# Designing a minibinder against a HalOD1 output domain

A glutamate sits between a valine and a leucine on one strand of the target, a charged side chain in an otherwise greasy stretch. The target is a HalOD1 output domain-containing protein from Halolamina sp., and the binder is a 70-residue miniprotein. All structures and outcomes here are computed, with effects on binding inferred from how well each modelled interface scores.

Target sequence: MPGTRAGIQLSQFEFNERVGRYRAHYDQDEHTTTEAVVAMLSEVMETDPVKIKPLFYSIDPDALNAIFRVRDPGVDTVELTFSHEGYTITVHSHAVIDVVQPHNQVEVNQKATITHTTV

Starting binder: MTEKEAKKLVEKALKLIAKSDAEAEPISEEEALAIPGKDYLLRFRFTDPDNTLYIYIFPDGTYFYEVEDN

Predicted starting complex, target first:
């Protein structure tokens, strides 16, 4: 099953090939947001988690966990988008993680064109 | 959400900057619009029933936020 490589459970793992997006769900009661992001990257990259660059090079992991663990009064949803290992990662407050591969097209840097999946 | 509430969320979001030894500096809307595609390091969306707060944190340690009506 997807998610077992890092020892945590990911459910509803899917890939949308039109936009190159992977999506999965994790259990917020069982795992921190940091653990879930690393597990998701491990599955997407098909790589042992220990070989992935530590997340703290891109984002503060303790602050990441705090943002998605503590609900601010009156706030309905939270989304965070950042990059790690060249992938674009979006974390949603309803325990969904999206990972998008970078486009390998050279024109992305030249045009700044409108896309659904820009980095 | 109120301006006070938005500022509190901005302060919380700024804690996510990795390896920050310096305090983040705000930039103006004009400066932010000059950045192609808002080429950000981190982007937040905070949504309540009335508004959505967007926060962009850039590689040089600056940030910009805006509140839009839903």
């Amino acid at each position: 099953m997807p998610g077992t490589r890092a020892g945590i459970q990911l459910s509803q793992f899917e890939f949308n090939e039109r936009v190159g997006r992977y999506r999965a769900h994790y259990d917020q009661d069982e795992h921190t947001t940091t653990e879930a992001v690393v597990a998701m990257l491990s599955e997407v990259m098909e790589t042992d988690p220990v070989k992935i660059k530590p997340l703290f090079y891109s984002i503060d992991p303790d602050a990441l966990n705090a943002i998605f663990r503590v609900r601010d009064p009156g706030v309905d949803t939270v989304e965070l988008t950042f990059s790690h290992e060249g992938y674009t990662i979006t974390v949603h407050s309803h325990a969904v993680i999206d990972v998008v591969q970078p486009h390998n097209q050279v024109e992305v840097n030249q045009k700044a064109t409108i896309t659904h999946t820009t980095v | 959400m109120t301006e006070k509430e938005a500022k509190k969320l901005v302060e919380k979001a700024l804690k996510l900057i990795a390896k920050s030894d310096a305090e983040a500096e705000p930039i103006s809307e004009e400066e932010a619009l000059a950045i192609p595609g808002k080429d950000y390091l981190l982007r937040f969306r905070f949504t309540d029933p009335d508004n959505t707060l967007y926060i962009y944190i850039f590689p040089d340690g600056t940030y910009f936020y805006e509140v839009e009506d839903n």

The binder's first strand pairs with target residues Asp76 to Thr81, including that glutamate, Glu79. Its first helix lies against the target helix bearing Ala63 and Ile67. Each round makes one or more replacements in the baseline, the best design so far.

## Round 1: asparagine in place of Leu9

Asparagine in place of the binder's Leu9 scores below the baseline. From the first helix, leucine rests against Asp72 and Val75 in a target loop, whereas asparagine finds no lasting partner. A polar amide is probably a poor cover for the valine. Elsewhere, binder Thr47 loses a hydrogen bond to target Thr77, and binder Leu16 reaches target Leu80.

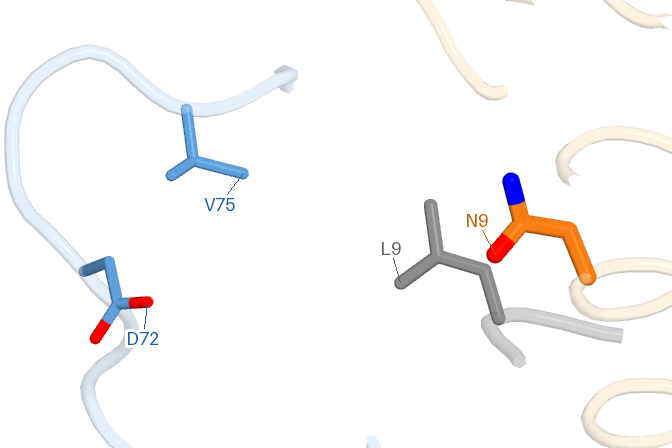
Asparagine in place of Leu9 near target Asp72 and Val75, with the old side chain gray, the new one orange and target residues blue. The close-ups each come from a single predicted structure, whose polar contacts are dashed; only those that persist from model to model count as bonds in the text.

## Round 2: Phe9, Arg12, Arg19 and Trp45

The binder takes phenylalanine in place of Leu9, arginine in place of both Lys12 and Lys19, and tryptophan in place of Arg45. The predicted effect is strongly negative.

Phe9 keeps the leucine's contacts, and loop position 19 still only grazes the target. Arg12 preserves the salt bridge to target Asp72 but no longer lies against Ile67. On the first strand, Trp45 keeps the backbone pairing with target Glu79 but, being uncharged, cannot form the salt bridge. These losses may matter, but the binder also shifts, and no replacement can be singled out.

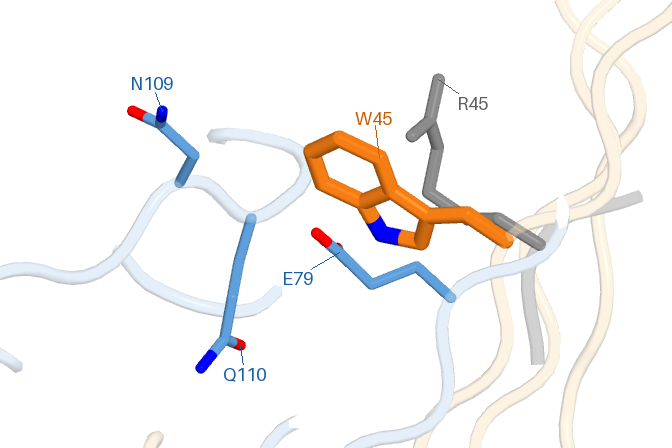
Tryptophan in place of Arg45, with target Glu79, Asn109 and Gln110.

## Round 3: tyrosine in place of Leu16

Tyrosine in place of Leu16 leaves the score about level. In the binder's first helix, leucine touches target Ala63 and Ile67. The tyrosine touches Ala66 and Ile67 as the binder repositions, apparently trading one nonpolar contact for a comparable one.

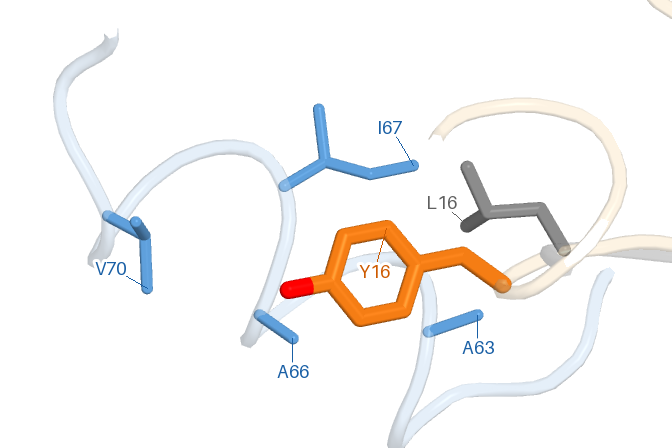
Tyrosine in place of Leu16 near target Ala63, Ala66, Ile67 and Val70, with the old binder laid onto the new pose.

## Round 4: arginine in place of Lys15

With arginine in place of Lys15, predicted binding is essentially unchanged. Neither side chain at this binder helix position holds on to the target, and the positive charge is conserved. The pose moves, with no evident benefit.

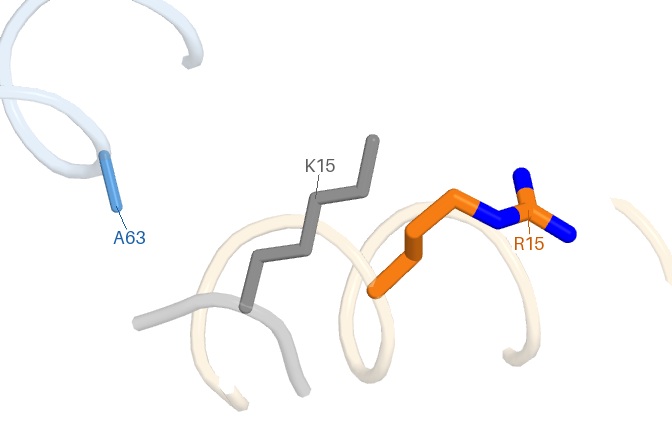
Arginine in place of Lys15, with target Ala63.

## Round 5: isoleucine in place of Phe44

Isoleucine in place of Phe44 is predicted to improve binding, and this design becomes the baseline. From the binder's first strand, phenylalanine touches target Ile67 and Leu80, while isoleucine touches only Leu80.

The neighbours adjust too. Binder Leu16 now reaches target Leu80, binder Leu42 leaves it, and binder Arg43 gains a salt bridge to target Glu79. Isoleucine is smaller, and its branched shape suits a strand, so it may let the surrounding side chains settle more closely against the target.

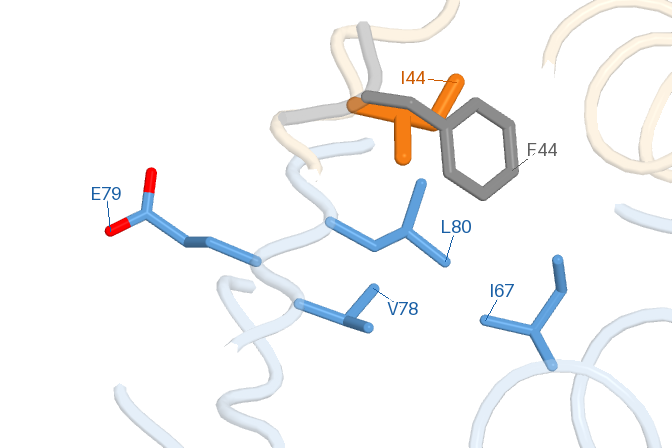
Isoleucine in place of Phe44, with target Ile67, Val78, Glu79 and Leu80.

## Round 6: alanine in place of Leu16

Alanine in place of Leu16 is inferior by the score. In the current baseline, this leucine nestles among target Ile59, Ala63, Leu64, Ile67 and Leu80, and its backbone hydrogen-bonds to that of Asp60. Alanine retains only the Ile59 contact and the backbone bond.

Binder Leu42 also moves from target Ile59 and Phe82 to Leu80, and binder Phe46 loses target Val75. A methyl group seems too small to fill this hydrophobic hollow.

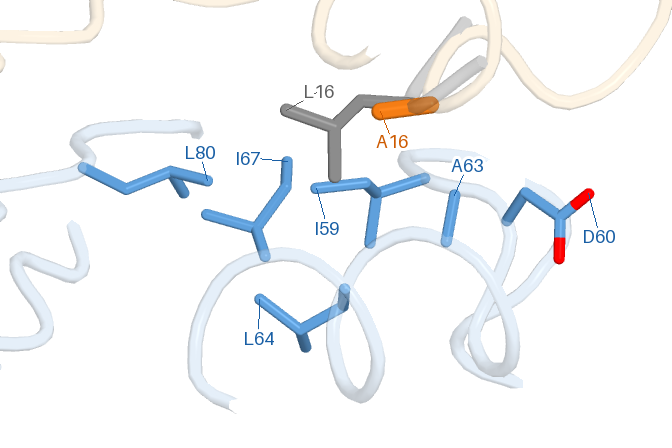
Alanine in place of Leu16, with target Ile59, Asp60, Ala63, Leu64, Ile67 and Leu80.

## Round 7: valine in place of Glu23

Valine in place of Glu23 scores on a par with the baseline. This binder loop position lies away from the target with either residue, which probably explains why removing its charge makes little difference.

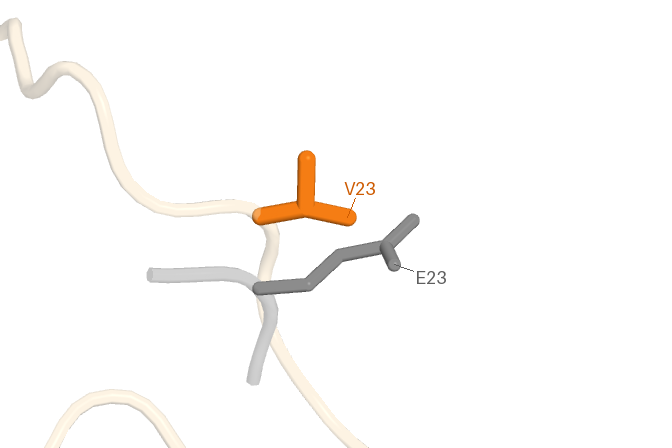
Valine in place of Glu23, with no target residue close enough to be drawn.

## Round 8: Trp16, Val38, Met54 and Asp66

This round puts tryptophan in place of Leu16, valine in place of Lys38, methionine in place of Tyr54 and aspartate in place of Glu66. The design scores far below the baseline.

Trp16 keeps target Asp60, Ala63 and Ile67 but loses Ile59, Leu64 and Leu80. As the binder shifts, its Lys12 leaves target Ile67, and its Leu42 exchanges Ile59 and Phe82 for Leu80. Val38, in a loop, gains target Val108, while binder strand positions 54 and 66 remain unengaged. The large indole may fit the hollow poorly, though it is not tested alone and tyrosine is tolerated in round 3.

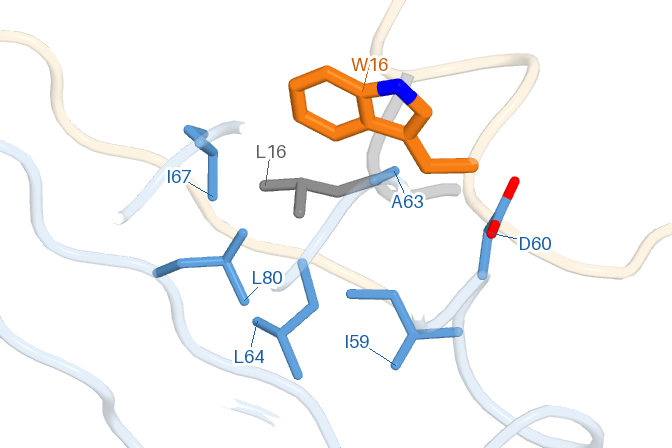
Tryptophan in place of Leu16, with target Ile59, Asp60, Ala63, Leu64, Ile67 and Leu80.

## Round 9: leucine in place of Glu66

The predicted effect of leucine in place of the binder's Glu66 is neutral. Neither residue makes a persistent target contact from the third strand, so the added hydrophobic surface appears to go unused.

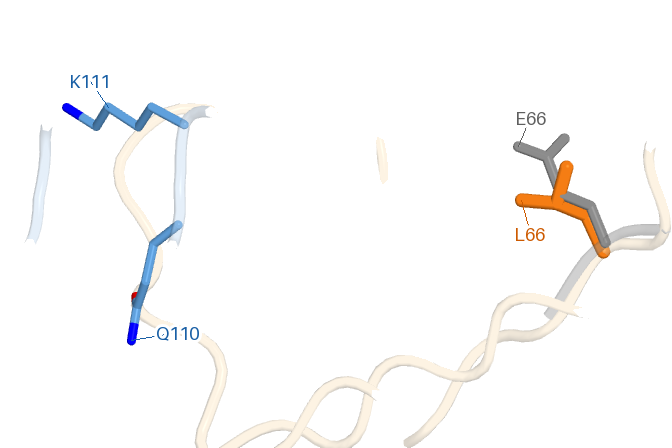
Leucine in place of Glu66, with target Gln110 and Lys111.

## Round 10: Ser18, Ile40, Ser47 and Ile66

Here the binder has serine in place of Ala18, isoleucine in place of Tyr40, serine in place of Thr47 and isoleucine in place of Glu66. The combination is superior by the score, and all its replacements pass into the new baseline.

In the loop after the first helix, Ala18 touches target Ser58. Ser18 instead lies against Ile59 and hydrogen-bonds to the backbone of target Phe56, a bond alanine's side chain cannot make. Loop position 40 goes from brushing target Thr81 to brushing Thr113, and Ile66 has no regular partner. Ser47 keeps the backbone pairing with target Asp76 and Thr77 but lacks threonine's additional bond to Thr77.

The pose shifts, and binder Arg43 loses its salt bridge to target Glu79. The new serine bond is a plausible contributor, but the gain belongs to the set.

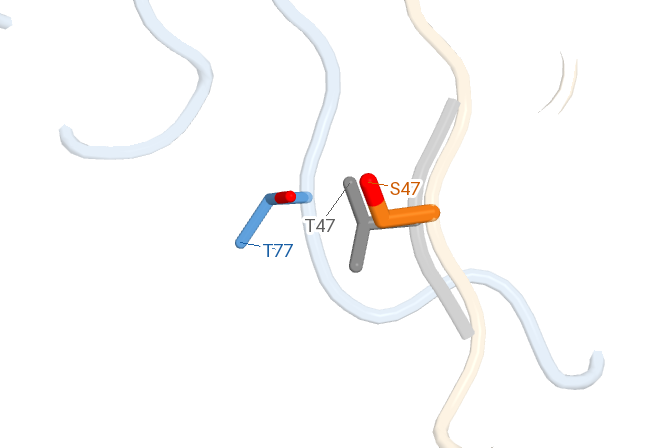
Serine in place of Thr47, with target Thr77.

## Round 11: alanine in place of Leu16

On this baseline, alanine in place of Leu16 is predicted to impair binding. Leucine spans the target hollow from Ile59 to Leu80, whereas alanine merely skims Ala63 and Ile67 and loses the backbone bond to Asp60. The agreement with round 6 strengthens the inference that this position needs nonpolar bulk.

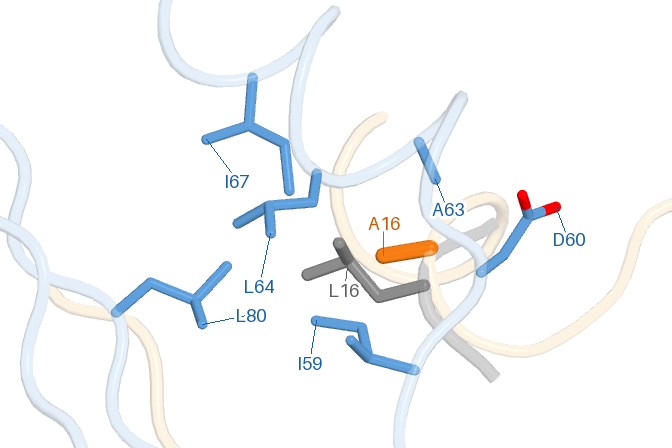
Alanine in place of Leu16, with target Ile59, Asp60, Ala63, Leu64, Ile67 and Leu80.

## Round 12: lysine in place of Arg43

Lysine in place of Arg43 scores much like the baseline. It gives up arginine's hydrogen bond to target Thr113 and leans on Thr81 instead. Both residues pair with the backbone of Thr81, which may be the main job of this binder strand position.

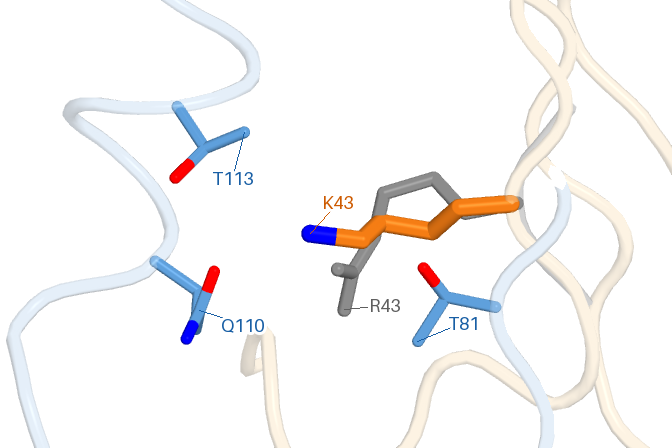
Lysine in place of Arg43, with target Thr81, Gln110 and Thr113.

## Round 13: serine in place of Asp48

Serine in place of Asp48 has no clear predicted effect. At the end of the binder's first strand, either residue only skirts target Gly74 and Asp76. Binder Arg43 regains its salt bridge to target Glu79 and binder Ser47 adds a hydrogen bond to target Thr77, so extra polar contacts need not raise the score.

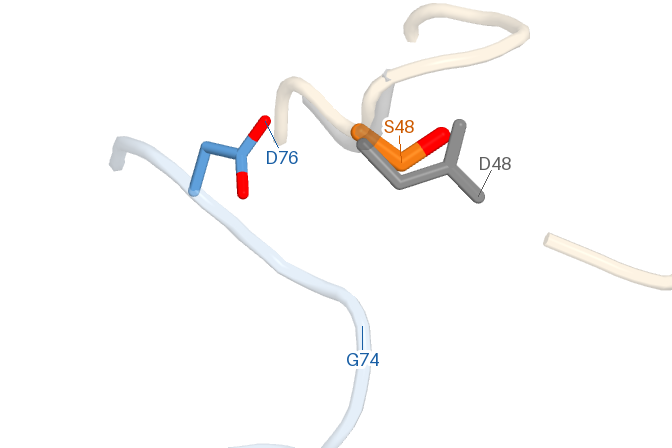
Serine in place of Asp48, with target Gly74 and Asp76.

## Round 14: Met12, Lys18, Val33 and Glu43

The binder receives methionine in place of Lys12, lysine in place of Ser18, valine in place of Leu33 and glutamate in place of Arg43. Together they score about the same as the baseline.

Met12 stays on target Ile67 without the salt bridge to Asp72. Lys18 lacks serine's bond to target Phe56 and its contact with Ile59. Val33, in the second helix, loses target Thr117, and Glu43 loses Thr113 while keeping its backbone pairing with Thr81. The contacts do not explain why so much can go at no cost, but the result cautions against calling the Lys12 or Ser18 bonds essential.

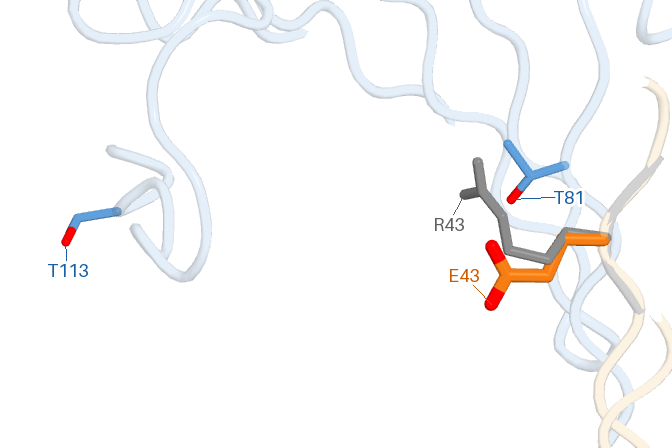
Glutamate in place of Arg43, with target Thr81 and Thr113.

## Round 15: Ser48, His54, Tyr64 and Lys66

The binder's replacements are serine in place of Asp48, histidine in place of Tyr54, tyrosine in place of Phe64 and lysine in place of Ile66. Predicted binding holds roughly steady.

Ser48 remains at the fringe of the interface. His54 loses the tyrosine's contact with target His116, while the previously unengaged positions 64 and 66 both reach target Val119. These changes near the target's C-terminus may offset one another, or may simply matter little.

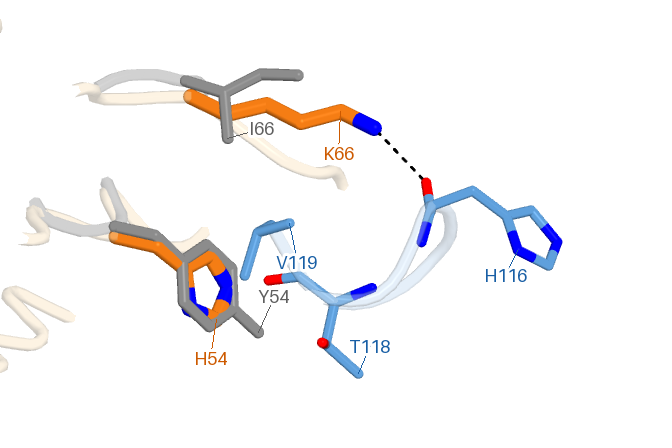
Lysine in place of Ile66 and histidine in place of Tyr54, with target His116, Thr118 and Val119.

## Round 16: Ile12, His47, Thr56 and Trp68

The binder now carries isoleucine in place of Lys12, histidine in place of Ser47, threonine in place of Tyr56 and tryptophan in place of Glu68. The result is markedly inferior by the score.

Ile12 keeps target Ile67 but loses the Asp72 salt bridge, a loss tolerated in round 14. His47 keeps its backbone bond to target Thr77 and loses the one to Asp76. Thr56 gives up target Thr117, and the previously unengaged position 68 just grazes Thr115 and His116. The pose shifts, with binder Leu42 leaving target Ile59 and Phe82 for Leu80. Frayed strand pairing and rearranged packing are plausible causes, though no replacement is isolated.

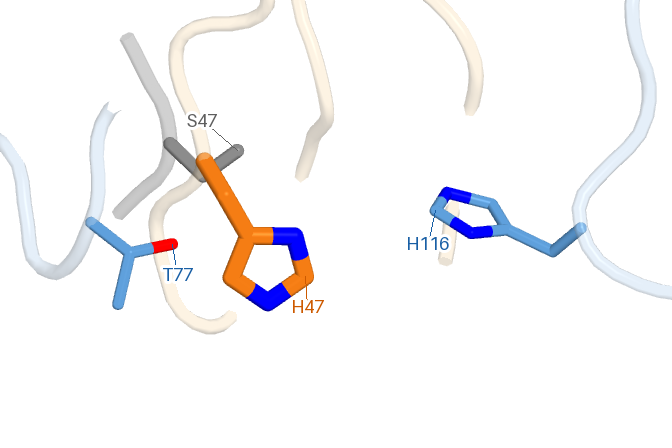
Histidine in place of Ser47, with target Thr77 and His116.

## The resulting design

The best design overall is that of round 10, combining Ile44 from round 5 with Ser18, Ile40, Ser47 and Ile66. It scores far above the starting binder, and its interface is predicted with confidence.

Final binder: MTEKEAKKLVEKALKLISKSDAEAEPISEEEALAIPGKDILLRIRFSDPDNTLYIYIFPDGTYFYIVEDN

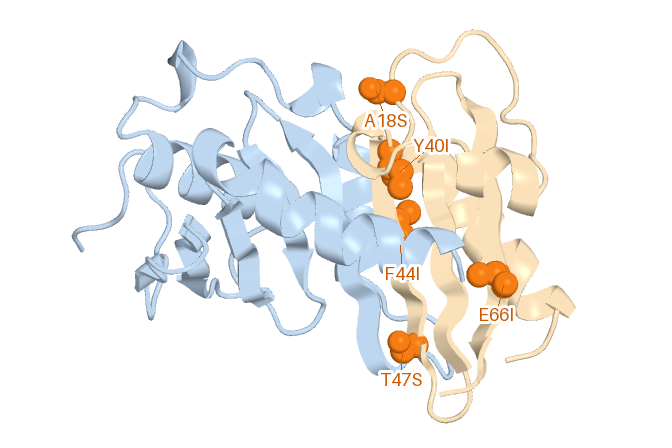
The whole final complex, with the target pale blue, the binder pale orange and side chains that differ from the start as orange spheres.

## What this target wants from a binder

The predictions favor a paired strand beside a well-filled hydrophobic patch. Binder positions 43, 45 and 47 supply backbone hydrogen bonds along target Asp76 to Thr81. Between them and alongside, nonpolar Leu42, Ile44 and Phe46 cover target Ile59, Val75, Val78, Leu80 and Phe82, with isoleucine preferred to phenylalanine at 44. From the binder's helix, Leu16 fills the hollow around target Leu64 and Ile67, and Leu9 covers Val75.

The polar side chains are less settled. Binder Arg45 complements target Glu79, and serine or threonine at 47 preserves the pairing, though neither position is varied alone. Binder positions 15, 23, 43, 48 and 66 accept the single replacements tried.

The clearest things to avoid, by these predictions, are alanine at binder position 16 and asparagine at 9. Tryptophan at 16 or 45 and histidine at 47 also deserve caution, although the evidence against them comes only from combined replacements.